# A minibinder for a Streptomyces WxL domain-containing protein

The starting design is a 64-residue minibinder with one extended strand and two helices, set against a WxL domain-containing protein from Streptomyces.

Target sequence: MESGRAAQAMAATATFVVPRAVMAAPAITTPASANLGSAAPGQSTTVQLGQVRVTSSGNRTWATTVSATAFTTGGGTALETISSSRLAYASGPLVSKTGPGTFVPGQPNTNQKQPLDTPRLAFSYNTVVTNASSVIWNPTLTMSVPATAVAGTYTGSMTHSVA

Starting design: QNSPESSRGVLFMLLLLPNPDEDAEKLEKEARKIFEEAKKTGDFDKAREEINRKVREYLEKKAQ

The binder's strand lies between two target segments, hydrogen-bonding through its backbone to A32–A39 on one side and G152–V162 on the other. Binder L11, M13 and L15 meet largely hydrophobic surfaces, while the helices cover target S33–S38 and A151–T155. All structures and effects on binding described here are computed, not measured in a laboratory.

Each variant is built from and compared with the working design, the best so far. Replacements always refer to the binder.

## E5P and F12E

Together, E5P and F12E are predicted to be neutral, and the starting design stays. Loop residue 5 loses its backbone bond to target V162. The pose shifts, moving position 12 from target T155 to L36, F71 and M158, a hydrophobic patch that seems ill suited to glutamate.

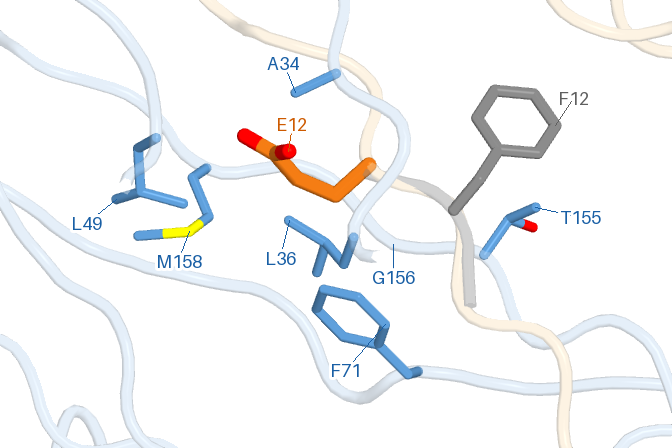
F12E near target L36, F71 and M158, with the old side chain gray, the new one orange and target residues blue. Dashes in these pictures mark polar contacts in a single prediction; the discussion ignores those that don't recur across predictions.

## S6G, G9S and F12I

The combination of S6G, G9S and F12I is predicted to be strongly beneficial and becomes the working design. The strand slips by about one residue: I12 bonds to the backbone of target G156, as binder L11 did, and contacts target L36, F71 and M158. Isoleucine plausibly suits both a strand and this oily patch. G6 trades a bond to target S161 for one to V162, and S9 hydrogen-bonds to target T159. The individual contributions cannot be separated.

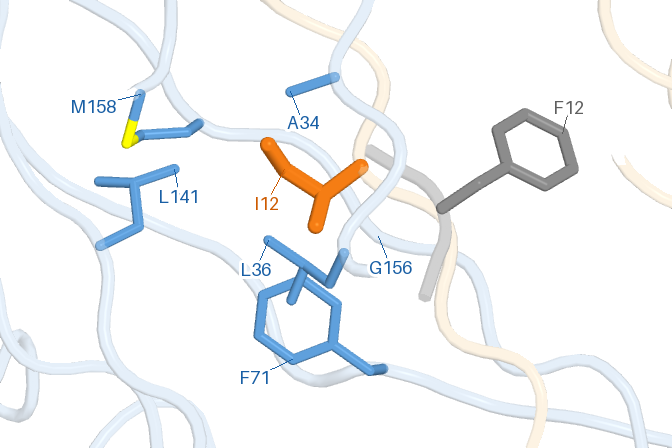
F12I near target L36, F71 and M158, with the old binder laid onto the new pose.

## Q1H and L16P

With Q1H and L16P, the binder is far less likely to bind, by the model, and cannot be placed reliably. Q1 has no lasting contact, whereas L16 nestles against target P41, V145 and Y154 and bonds to the backbone of G152. Proline lacks the amide hydrogen used in strand pairing, making it the likelier cause.

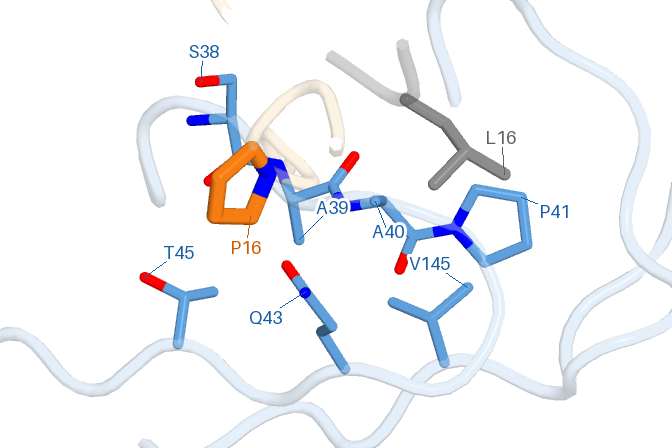
L16P near target A40, P41 and V145, with the variant laid onto the earlier pose.

## S7H, I12S and E28S

S7H, I12S and E28S are jointly predicted to be strongly deleterious. H7 loses the hydrogen bond to target S161, and helix residue 28 keeps only a bond to target S38. S12 retains its backbone pairing but no longer reaches target M158, probably leaving the hydrophobic patch underfilled.

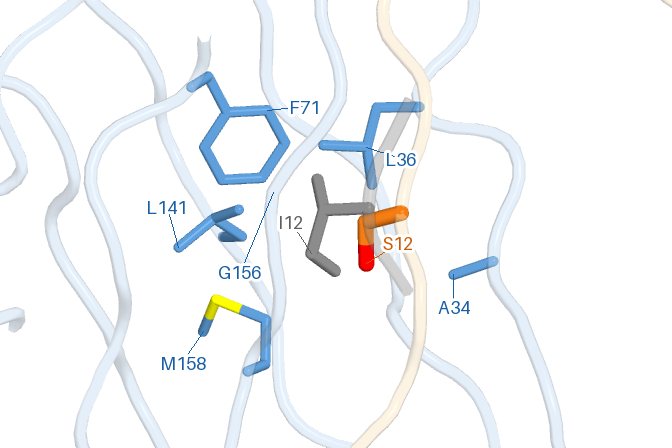
I12S near target L36, F71 and M158.

## S9G, L14Y and L15T

Combining S9G, L14Y and L15T makes binding far less likely, by the model, and leaves the pose uncertain. Glycine removes the hydroxyl available to target T159. Tyrosine may crowd the space L14 occupies by target L36 and M143, while threonine alters the residue pairing with target G37 and A39.

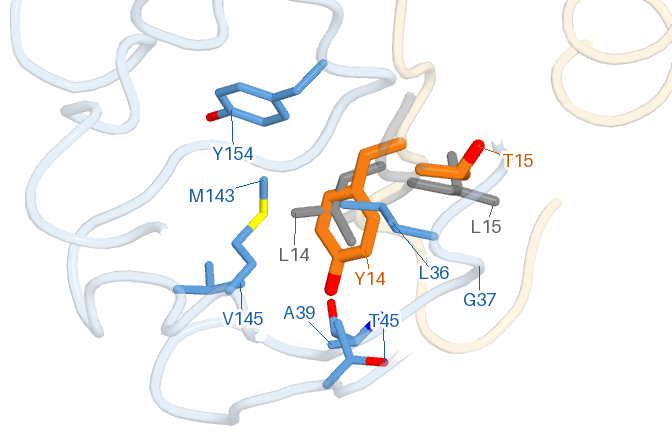
L14Y and L15T near target L36, G37, A39 and M143.

## I12K and L14F

The pair I12K and L14F is predicted to be strongly deleterious, with no dependable pose. Both original side chains touch target L36. Lysine would bring charge to this nonpolar surface, and phenylalanine may be too bulky beside target M143.

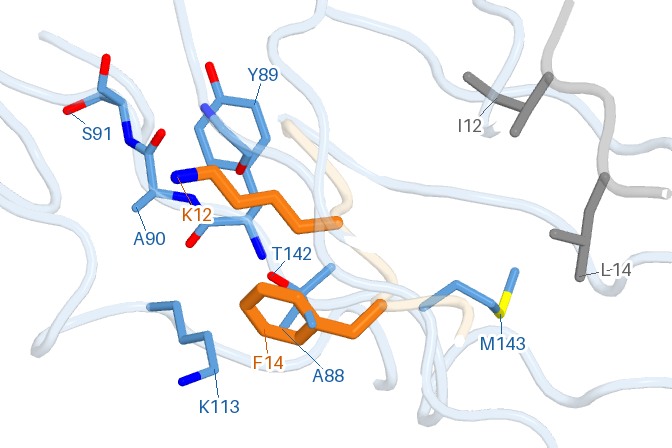
L14F and I12K with target Y89, T142 and M143, the variant laid onto the earlier pose.

## E5F and N52H

A variant carrying E5F and N52H is far less likely to bind, by the model. Position 5 leaves target V162 and A163 for A25. In the second helix, N52 hydrogen-bonds to target T73 and T153, which H52 only grazes, so the helix may lose a polar anchor.

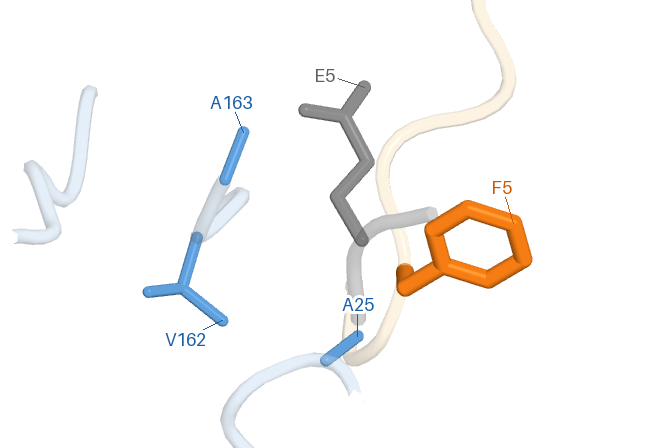
E5F near target A25, V162 and A163.

## G6N and L15G

G6N with L15G is predicted to be strongly deleterious, and the binder's placement becomes unclear. In the working design, G6 pairs with target V162, and L15 pairs with target G37 and A39 while touching S38. Glycine at 15 removes side-chain contact and could loosen the strand.

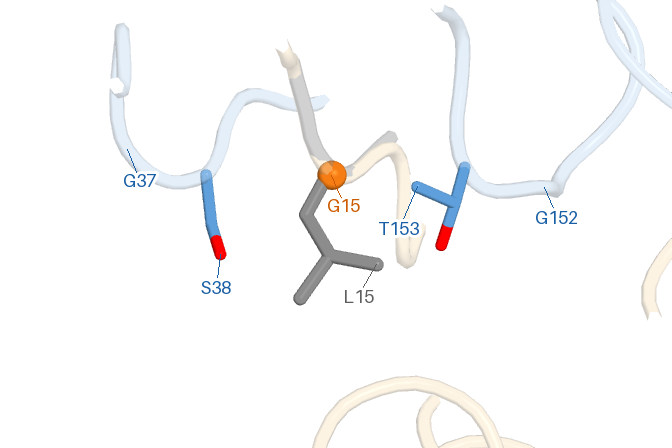
L15G near target G37, S38 and T153.

## L15E and L59I

For L15E plus L59I, the predicted effect is strongly deleterious. E15 keeps the backbone pairing and adds a hydrogen bond to target T153, while helix residue 59 draws away from target A151. These contacts do not readily explain so large a loss, though partly burying a charge may contribute.

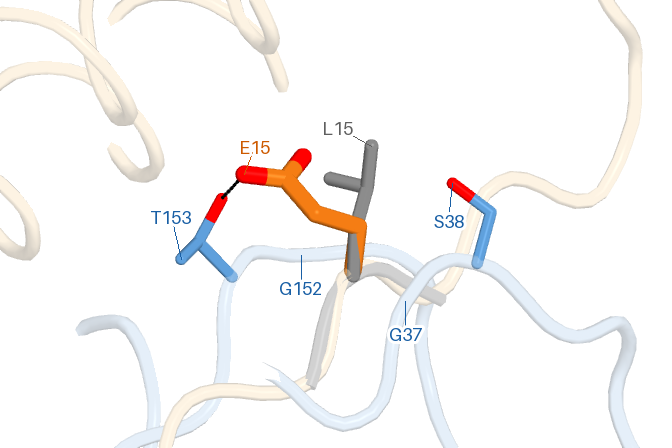
L15E near target G37, S38 and T153.

## E5Y, R8Q and L14E

The variant with E5Y, R8Q and L14E is far less likely to bind, by the model. The pose shifts, and E14 leaves target M143 and Y154 to pair with A34 and L36, possibly keeping its charge off the hydrophobic surface. Q8 loses arginine's bonds to target I28 and H160, and Y5 makes only glancing contacts.

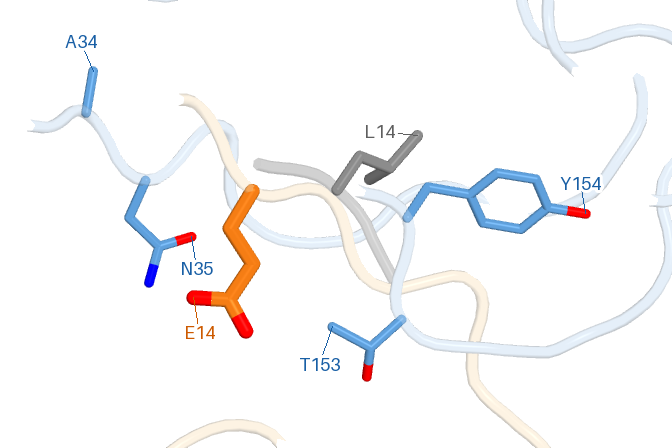
L14E near target A34, N35 and T153, with the old binder laid onto the new pose.

## L16H and I51L

L16H and I51L together are predicted to be strongly deleterious, yielding no trustworthy pose. Histidine puts a polar ring where leucine meets target P41, V145 and Y154. That seems more disruptive than the conservative helix replacement beside target T153, although neither is tested alone.

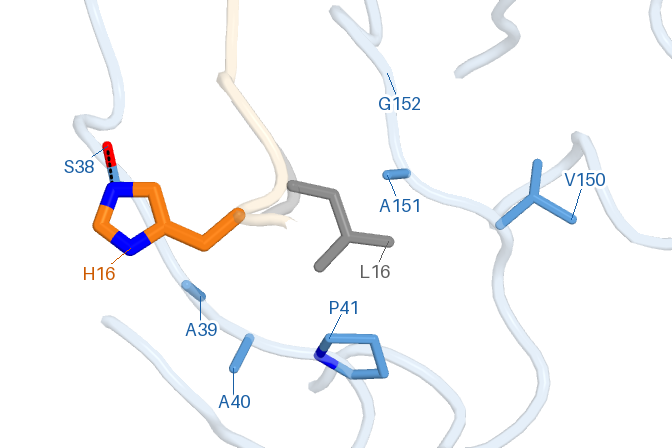
L16H near target A40, P41 and A151.

## V10H and M13H

With V10H and M13H, the binder is more likely to bind, by the model, and this becomes the working design. V10 touched target T30 and S33; H10 instead hydrogen-bonds to the backbone of target P31 and reaches A32, L49 and M158. Position 13 keeps its backbone pairing but turns from target T153 and T155 to N35. Histidine offers both a flat surface and polar atoms, which may suit these partly polar sites.

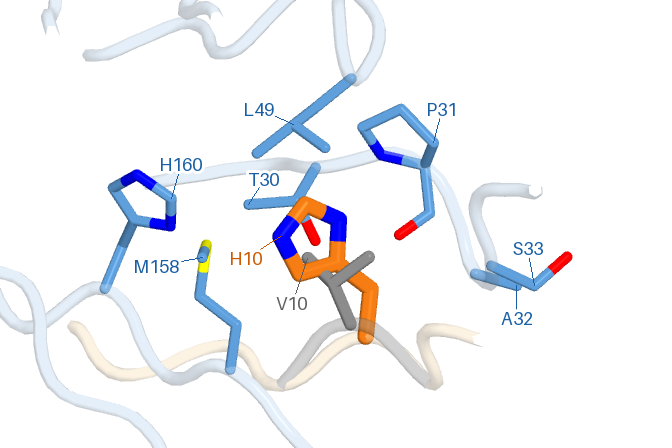
V10H near target P31, A32, L49 and M158.

## H10D and L15A

Introducing H10D and L15A is predicted to be strongly deleterious, and no pose is well supported. Aspartate would place a charge near target L49 and M158, while alanine offers less surface to target S38 and T153. Either could contribute.

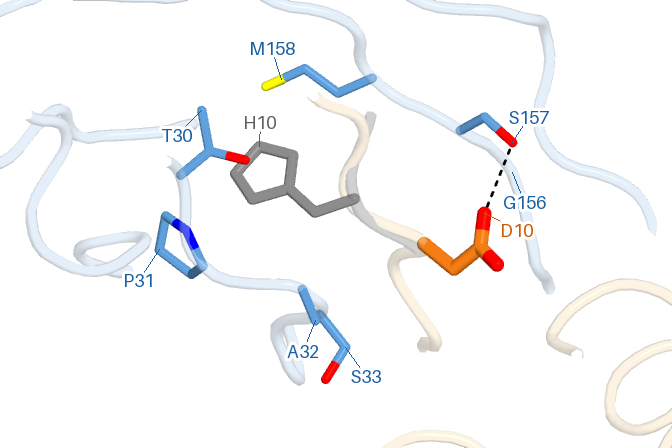
H10D near target P31, A32 and M158.

## E5P and P20I

E5P paired with P20I is predicted to be deleterious. Loop position 5 merely brushes the target before and after, and I20 gains contact with target S38 and A39. The contacts leave the decline unexplained; losing P20's rigidity is one possibility.

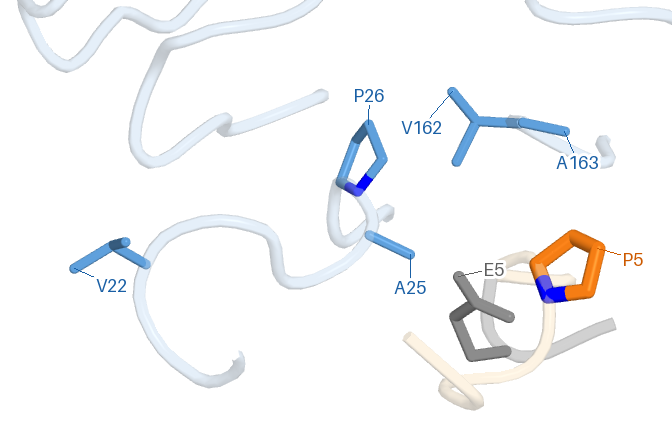
E5P near target A25, P26 and V162.

## H13M and P20I

The H13M and P20I variant is far less likely to bind, by the model. I20 again reaches target S38 and A39. M13 returns from target N35 to T153 and T155, and binder N52 loses its bond to target T73. The drop exceeds that of the previous P20I variant, hinting that histidine is preferable at 13.

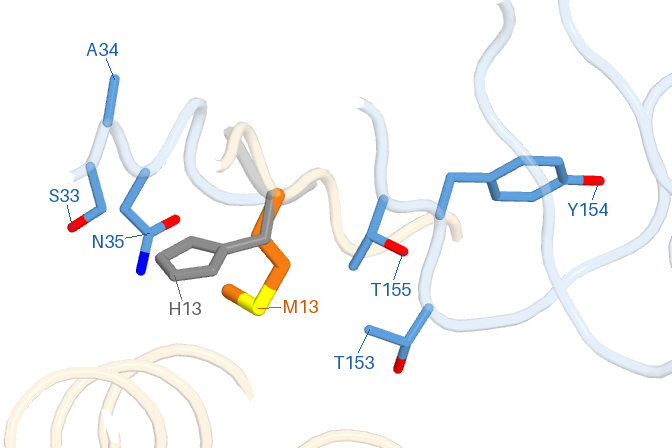
H13M near target N35, T153 and T155.

## H13M, P20I and F35Y

As a set, H13M, P20I and F35Y are predicted to be strongly deleterious. The pose shifts: M13 pairs with target G156 and touches M158, a contact that binder I12 loses. Helix residue 35 leaves target T155, and I20 has no stable contact. The strand appears to have slipped out of register.

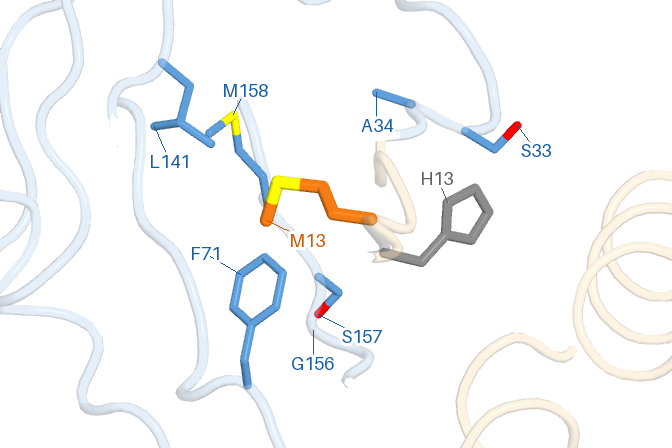
H13M near target F71, G156 and M158.

## I12G and H13K

Making I12G and H13K leaves the binder far less likely to bind, by the model. K13 hydrogen-bonds to target N35. G12 keeps its backbone bond to target G156 but gives up A34, L36, F71 and M158, and that emptied patch probably outweighs the new bond.

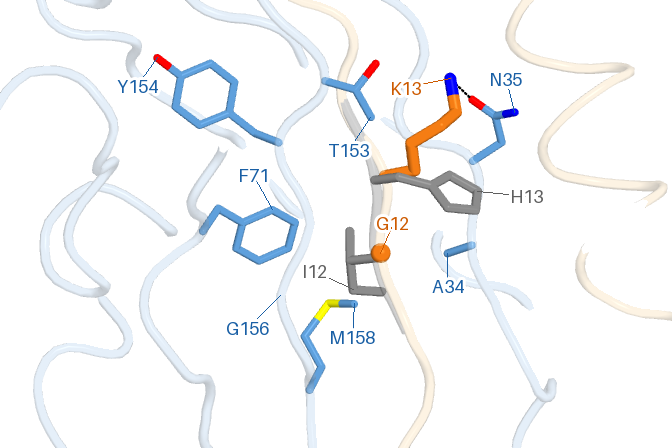
H13K and I12G near target N35, F71 and M158.

## H10S, L11S and P20I

The combined effect of H10S, L11S and P20I is predicted to be deleterious. S10 still bonds to the backbones of target P31 and M158 but loses the ring's broader contacts, including target L49. S11 preserves its backbone pairing, and I20 touches target S38 and A39. Reduced packing may matter, but P20I clouds the attribution.

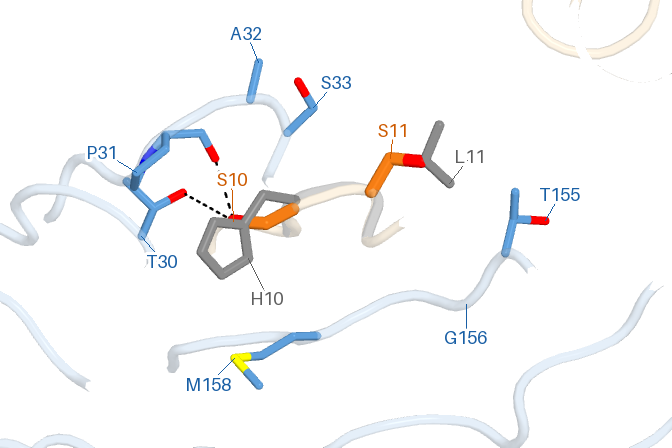
H10S and L11S near target P31, A32 and M158.

## L14M and L16W

L14M alongside L16W is predicted to be strongly deleterious, with the pose unresolved. Both remain hydrophobic, so shape may be the issue. Tryptophan could overfill the site by target P41, V145 and Y154, and methionine is more flexible than the leucine beside target M143.

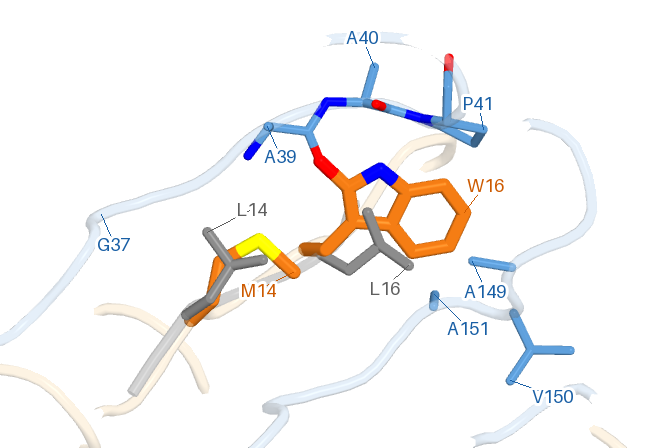
L16W and L14M near target A39, P41 and A151.

## The final design and what the target wants

The best design overall carries S6G, G9S, V10H, F12I and M13H. It is far more likely to bind than the starting design, by the model, and its interface is predicted with confidence.

Final design: QNSPEGSRSHLIHLLLLPNPDEDAEKLEKEARKIFEEAKKTGDFDKAREEINRKVREYLEKKAQ

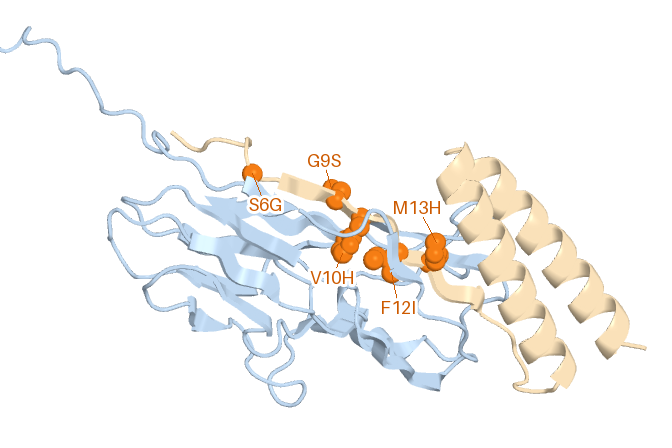
The final complex, with the target pale blue, the binder pale orange and side chains that differ from the start as orange spheres.

The predictions favor a strand paired along both edges, with alternating aliphatic side chains: binder I12 against target L36, F71 and M158, L14 against target L36 and M143, and L16 against target P41, V145 and Y154. They also favor histidine at binder 10, bonding to target P31, and at 13, beside target N35. Binder S7 and S9 supply hydrogen bonds to target S161 and T159, L15 covers target S38 and T153, and helix residues R48 and N52 add polar links around target T73 and T155.

Because replacements come in groups, individual preferences remain inferences. The predictions argue against small or charged residues at binder 12 and 15, aromatic or charged ones at 14, proline or large rings at 16, and aspartate at 10. They also favor keeping P20, even though isoleucine there can add contacts.